The target was a LuxR family transcriptional regulator from Actinomycetes.

Target sequence: MEKFSVEAMARELRQRANAAPARRAAATMYGGHEHRLRQTVVALAAGTALGEHENPGEATVLVLHGRVQLHTAGASWDGRHGDLLIVPQARHSLEAIDDAVVLLTVAK

Starting nanobody (VHH), numbered sequentially along the chain: EVQLLESGGGLVQPGGSLRLSCAASGFTFSSDHMSWVRQAPGKGPEWVSGINSDGDRTYYADSVQGRFTISRDNSKNTLYLQMNSLRAEDTAVYYCARDRFYLNSKTGEVESDVSRGQGTLVTVSS

This is the structural model for those sequences.
Amino acid sequence: MEKFSVEAMARELRQRANAAPARRAAATMYGGHEHRLRQTVVALAAGTALGEHENPGEATVLVLHGRVQLHTAGASWDGRHGDLLIVPQARHSLEAIDDAVVLLTVAK
Amino acid sequence: EVQLLESGGGLVQPGGSLRLSCAASGFTFSSDHMSWVRQAPGKGPEWVSGINSDGDRTYYADSVQGRFTISRDNSKNTLYLQMNSLRAEDTAVYYCARDRFYLNSKTGEVESDVSRGQGTLVTVSS
């Protein structure tokens, strides 16, 4: 039995993202090739983005800190602390509008 | 193959201006966020500015805010950095960077792929 604090990880990753030249950081909290479920905490300094060609399956984004936008062709949605964004089955990107941290959940 | 070619560097006096260009090829330029990164002698790389794929959102490091302007022309596959009010501490090699951070569609892993050119030297000196 294992327990992790996503809030503690979010704080650590914000510091890492701010210190890194690429201005981002990520840590997988649960996953691996033997699991269908993967949960990754992703920190993005303002102006960085998480791009994606297609989902490997289903995905959601829970905003833990800051403000993001999820973009598809012709549409975008804002996300703030506590918002759960349901990721569409189309090409999309997630942009940090200010320094942000999200929990990305993927089911393969 | 991704190719990024920076140009426009040179020697300039404090308070002066330069405009850097980056010619891009080998990828769909209009689909990617782009950035400028600089590296001063004896220091690590420092992010300077970023721009989203459409060019309608721009971002700046505090050290350059109000003095530098990033822009792009997606019809010409070119990224620009207009540098005004230059200071001695702006002396560095400036790199154009394609910085992909993405969800791998097969594994579900978050992956990073960074490409940058050879850089262009900006020297600010009296």

Every structure and effect described here is a computed prediction, and no binding measurements were involved.

## Round 1: L103S and S105K

Two replacements were made in the binder's CDR3. L103 had lain against target E52, P56, L104 and V106, with a backbone hydrogen bond to G51, while S105 had touched target E54. The pair was predicted to be neutral and was not kept. S103 bonded through its backbone to target G51 and H53, and K105 met target E52. New polar contacts may have offset the lost leucine packing.

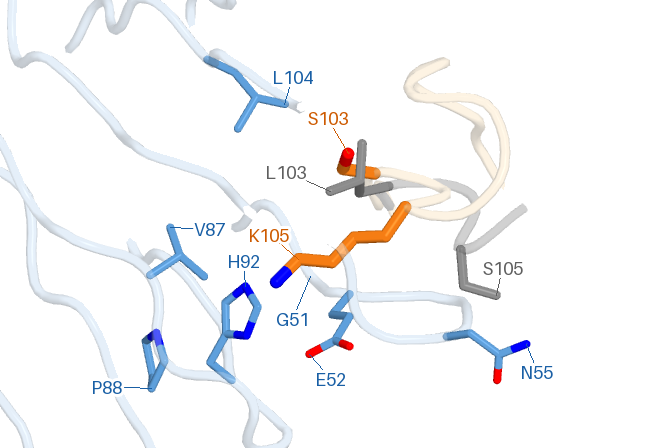
L103S and S105K near target G51, E52 and L104, with old side chains in gray, new ones in orange and target residues in blue. These views use one predicted model apiece and draw its polar contacts as dashes; only those that persist from model to model count as bonds in the text.

## Round 2: T107L and V110I

In CDR3, T107 had only grazed target R38 and K108, whereas V110 had rested on target T40 and L50. Replacing both left predicted binding about level, so the starting design remained the current lead. L107 stayed peripheral and I110 kept the contact with target L50, suggesting that the extra hydrocarbon found little to bury.

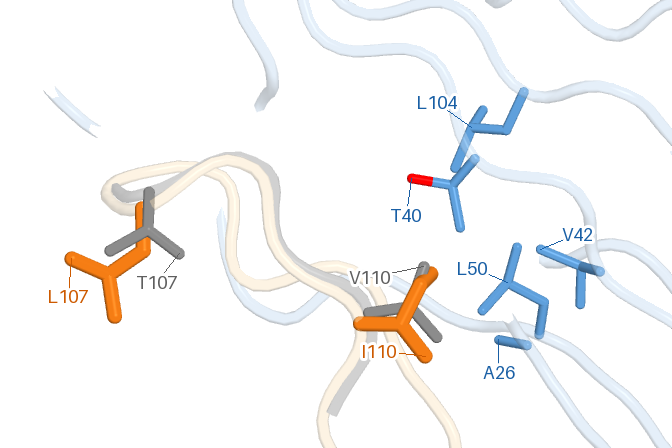
T107L and V110I, shown with target T40, V42 and L50.

## Round 3: Y59L

Y59 in CDR2 had covered target A46 and G47 and hydrogen-bonded to E95. Leucine here gave a predicted loss. It still reached A46 and G47, but had no hydroxyl to offer the E95 carboxylate, a likely cause of the decline.

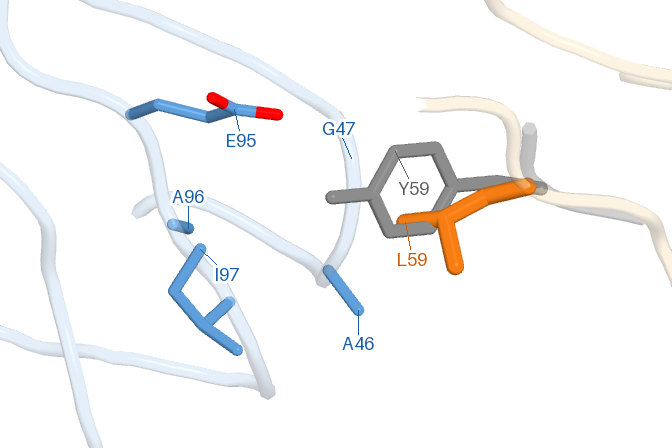
Y59L beside target A46, G47 and E95.

## Round 4: L103I

The CDR3 leucine that touched target G51, E52, P56, L104 and V106 was exchanged for its isomer. The result was a better predicted binder and became the current lead. I103 gave up the backbone bond to G51 and settled against target L50, H53 and L104. Elsewhere, binder N52, Y59 and R100 gained contacts with target E95, I97 and E52, respectively. Branching closer to the backbone may have seated the loop more favorably.

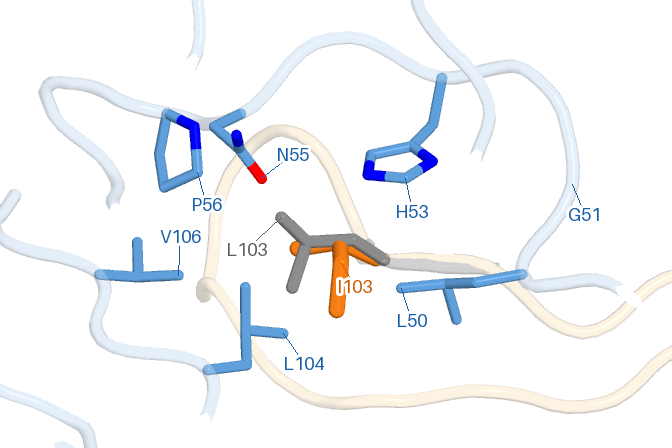
L103I among target L50, G51, H53 and L104.

## Round 5: I103Q and S105E

I103 had been nestled against target L50, H53 and L104, and S105 had skimmed target E54, N55 and P56. Their joint replacement was predicted to be deleterious. Q103 hydrogen-bonded to target H53 but left both leucines. E105 formed a salt bridge with target R91, yet also approached the acidic E54. Lost nonpolar packing, charge repulsion or both could have been responsible.

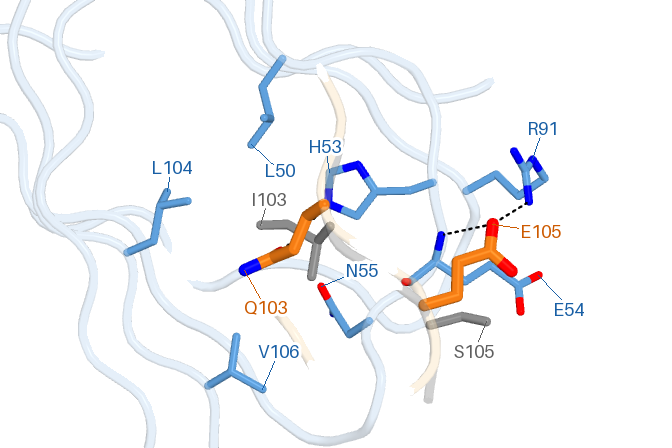
I103Q and S105E with target H53, E54, R91 and L104.

## Round 6: Y59W and K106R

In the current lead, Y59 touched target A46, G47 and I97 and bonded to E95, while CDR3 residue K106 hardly reached target P56 and K108. The double replacement made a poorer predicted binder. W59 hydrogen-bonded to the backbone of target I97 instead of to E95, and R106 remained marginal. This pointed toward position 59, although the two effects were not separated.

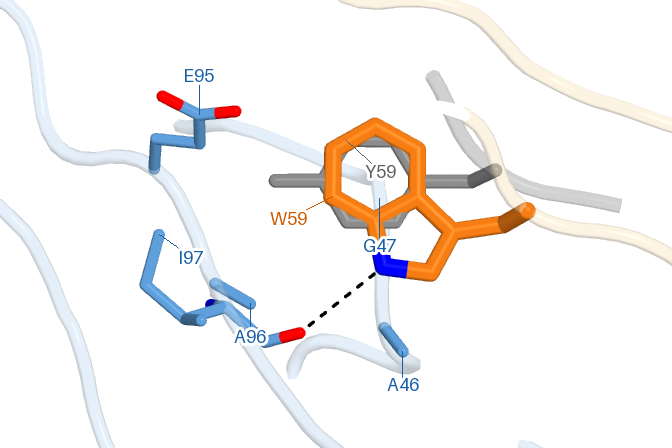
Y59W near target A46, G47, E95 and I97.

## Round 7: Y59W and E109F

Tryptophan again replaced the tyrosine bonded to target E95, and phenylalanine replaced E109, the CDR3 salt-bridge partner of target R38. A predicted loss followed. W59 touched E95 without bonding to it, and F109 spread over target T28, G31, G32 and R38. The added aromatic surface apparently did not repay the missing polar interactions.

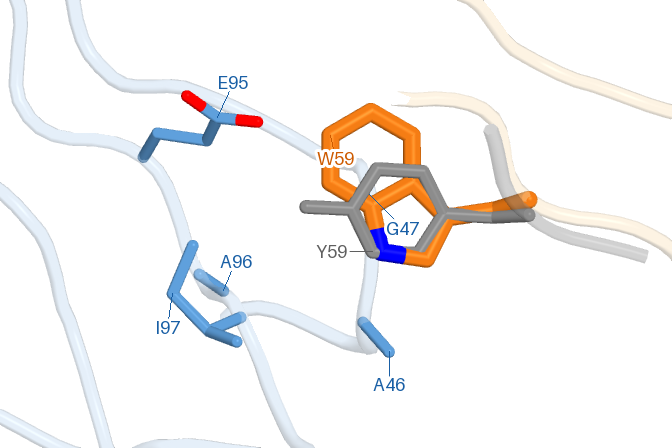
Y59W alongside target A46, G47 and E95.

## Round 8: Y59K and S105Y

This round altered Y59, which lay across target A46, G47, E95 and I97, and S105, at the fringe of target E54, N55 and P56. The predicted loss was large. The binder could not be placed reliably, so no new contacts were available to explain it.

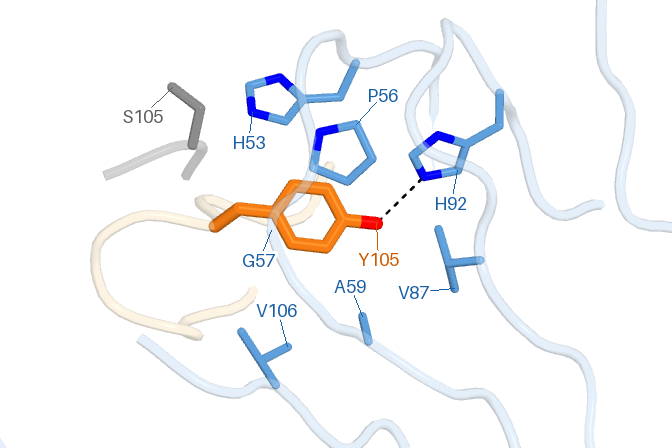
S105Y with target H53, P56 and H92.

## Round 9: I103L and G108Y

I103, in contact with target L50, H53 and L104, reverted to leucine, and tyrosine replaced CDR3 residue G108, which had brushed target R38, P56 and V106. This design was a poorer predicted binder. Y108 reached target P56, V106 and K108 and made a backbone bond to R38, while L103 regained target G51 but left L50 and H53. The reversion was a plausible cause given round 4, leaving the tyrosine's own effect unclear.

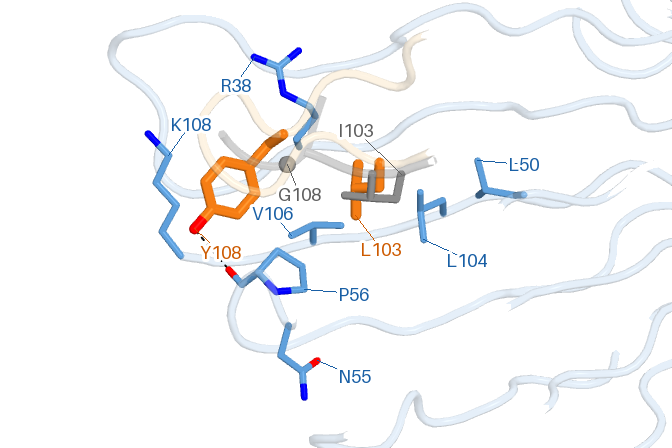
I103L and G108Y among target R38, P56, L104 and V106.

## Round 10: R57K

R57 in CDR2 had leaned on target I97. Lysine, which carries the same charge, was predicted to be deleterious. K57 traded that contact for a salt bridge with target E95, and binder N52 lost its own contact there. Binder R100 and Y102 also lost contacts with target E52 and H53. The new ion pair seemingly cost more than it supplied.

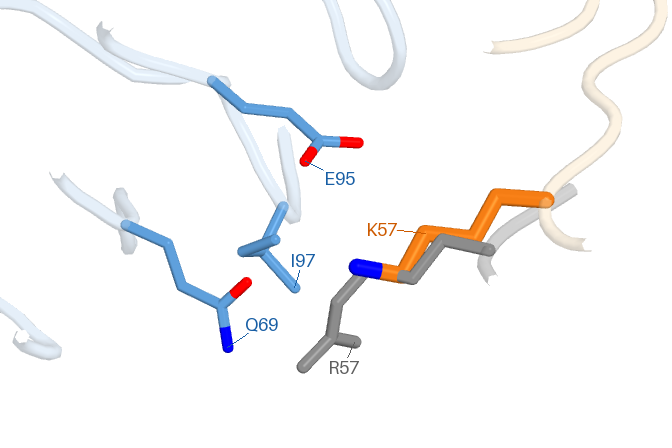
R57K near target Q69, E95 and I97.

## Round 11: Y59W and I103P

The replacements fell on Y59, a hydrogen-bond partner of target E95, and I103, which met target L50, H53 and L104. Together they produced a predicted loss. W59 again lacked the E95 bond, P103 kept only H53 and L104, and the salt bridge from binder E109 to target R38 disappeared. Proline's restricted backbone may have compounded the change at position 59.

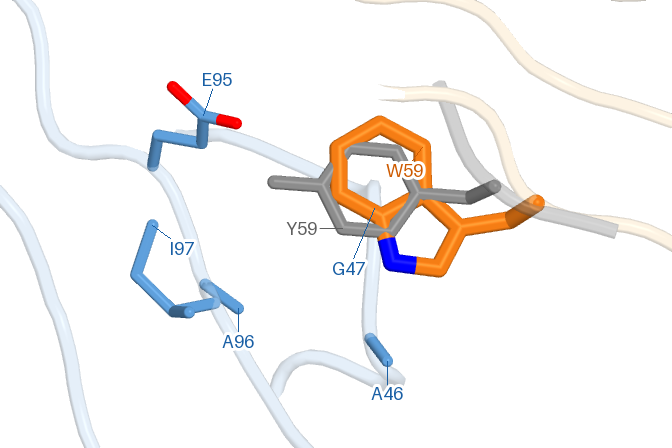
Y59W with target A46, G47, E95 and I97.

## Round 12: Y59T and D99T

Threonine replaced both Y59, on target A46, G47, E95 and I97, and D99, the CDR3 residue salt-bridged to target R24. The combination was predicted to be deleterious. T59 scarcely reached A46, while T99 touched target A22 and hydrogen-bonded to R24. Losing either the ring's reach or the charge pairing could account for the result.

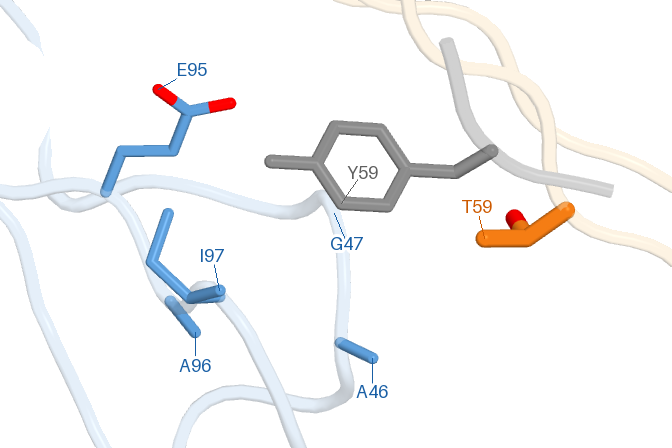
Y59T facing target A46, G47 and E95.

## Round 13: D54I and F101Y

D54 in CDR2 had made no lasting contact. F101 in CDR3 had sat against target R24, V42, L44 and L50, with a backbone bond to G51. Replacing the two brought a predicted gain, and both replacements entered the current lead. Y101 kept all those contacts except V42, I54 stayed clear of the target, and binder I103 slipped off target L50. The contacts did not explain the gain, and neither replacement could be credited alone.

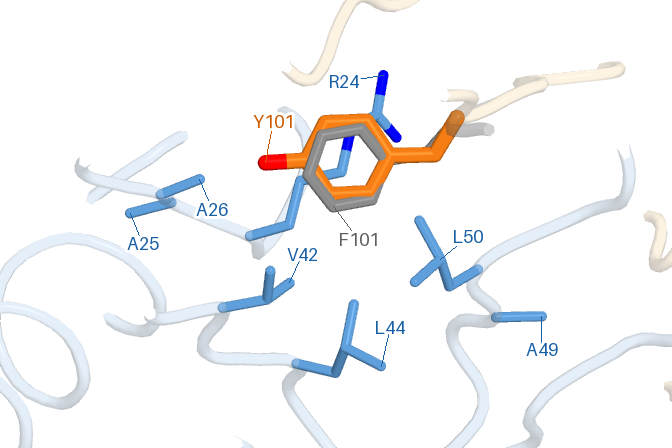
F101Y among target R24, V42, L44 and L50.

## Round 14: S53Q and G55S

Neither S53 nor G55, both in CDR2, had touched the target consistently. Their replacement was predicted to be beneficial, and the pair was carried forward. Q53 hydrogen-bonded to target S93, while S55 found no steady partner. Glutamine's longer reach may have helped, though it was not tested alone. The gain came despite binder R100 now lying near the similarly charged target R91.

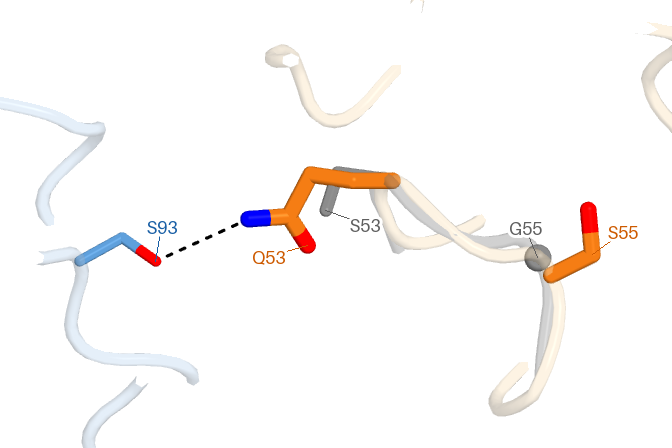
S53Q and G55S with target S93.

## Round 15: Y59P and R100I

Y59 had held its place on target A46, G47, E95 and I97, and R100 in CDR3 had bonded to the backbone of target E52, close to R91. With both replaced, the design was a far poorer predicted binder. No dependable binding arrangement emerged. Neither new side chain could make the former hydrogen bonds, and proline may also have distorted CDR2.

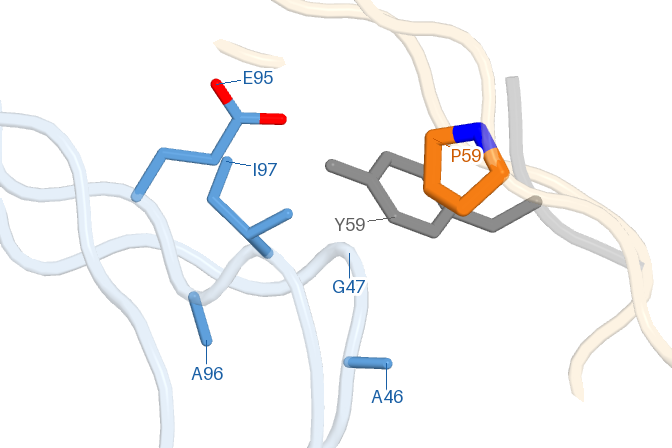
Y59P shown with target A46, G47, E95 and I97.

## Round 16: G108D

Aspartate replaced the CDR3 glycine that lay lightly against target R38, P56 and V106. This was predicted to be strongly deleterious. D108 formed salt bridges with target R38 and K108 and hydrogen bonds with T28 and G32, but the binder shifted: its H33 left target E95, and its I103 left target H53. Attractive local contacts, or the loss of glycine's flexibility, may have pulled the wider interface out of register.

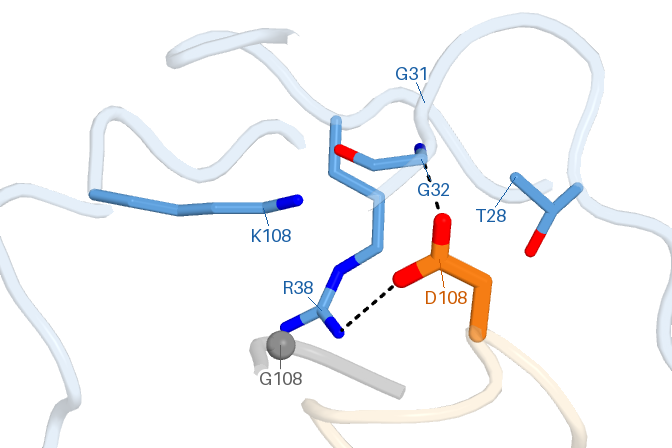
G108D near target T28, G32, R38 and K108, with the old binder laid onto the new pose.

## Round 17: I103F and V110L

I103 had contacted target H53 and L104, while V110 by now only skirted target T40, V42 and L50. The larger side chains were predicted to be neutral, and the current lead was retained. F103 reached target L50, A59, H92, L104 and V106, and L110 remained loosely engaged. The broader packing may have been balanced by contacts lost between binder R100 and target E52 and between binder E109 and target R38.

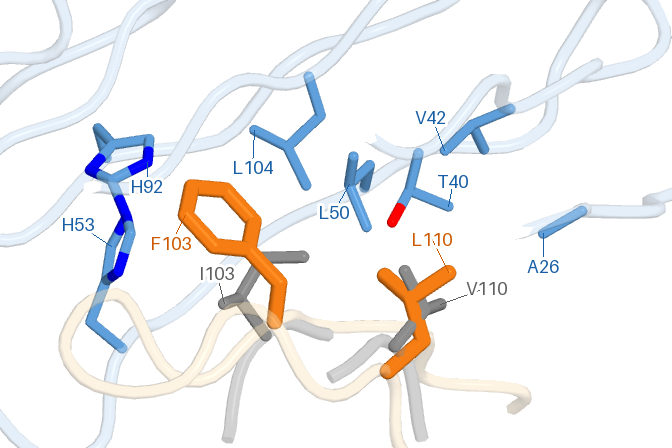
I103F and V110L among target V42, L50, H92 and L104.

## The resulting design and what the target favored

The best design carried S53Q, D54I, G55S, F101Y and L103I. It was a far better predicted binder than the start, with an interface modelled at moderate confidence.

Final sequence: EVQLLESGGGLVQPGGSLRLSCAASGFTFSSDHMSWVRQAPGKGPEWVSGINQISDRTYYADSVQGRFTISRDNSKNTLYLQMNSLRAEDTAVYYCARDRYYINSKTGEVESDVSRGQGTLVTVSS

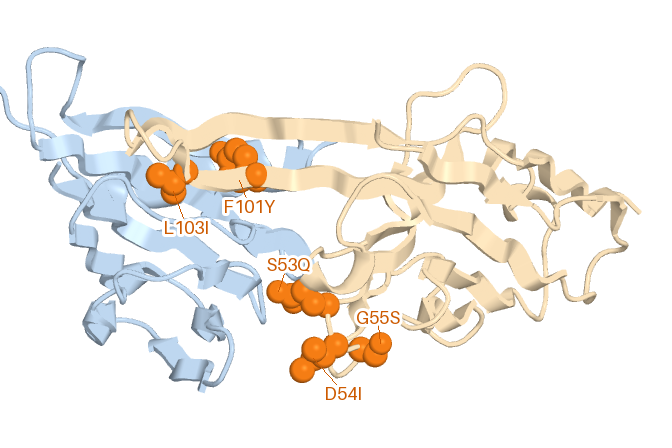
The whole final complex, with the target in pale blue, the binder in pale orange and side chains that differ from the start as orange spheres.

In CDR2, the predictions favored tyrosine at 59, combining a ring over target A46, G47 and I97 with a hydrogen bond to E95. Every design that replaced it fared worse, although only leucine was tested alone. Arginine was preferred to lysine at 57, and glutamine at 53, introduced with S55, extended the interface to target S93.

In CDR3, the favored design placed acidic side chains at 99 and 109 opposite target R24 and R38. It held an aromatic ring at 101 against target R24, L44 and L50, with tyrosine there assessed only alongside I54. At 103, beside target H53 and L104, isoleucine was preferred to leucine, and phenylalanine was tolerated in a paired replacement.

The predictions argued against aspartate in place of binder G108, and against the combinations that put proline at 59 or 103. More generally, they favored preserving the contacts of both loops over adding a salt bridge or extra bulk at their expense.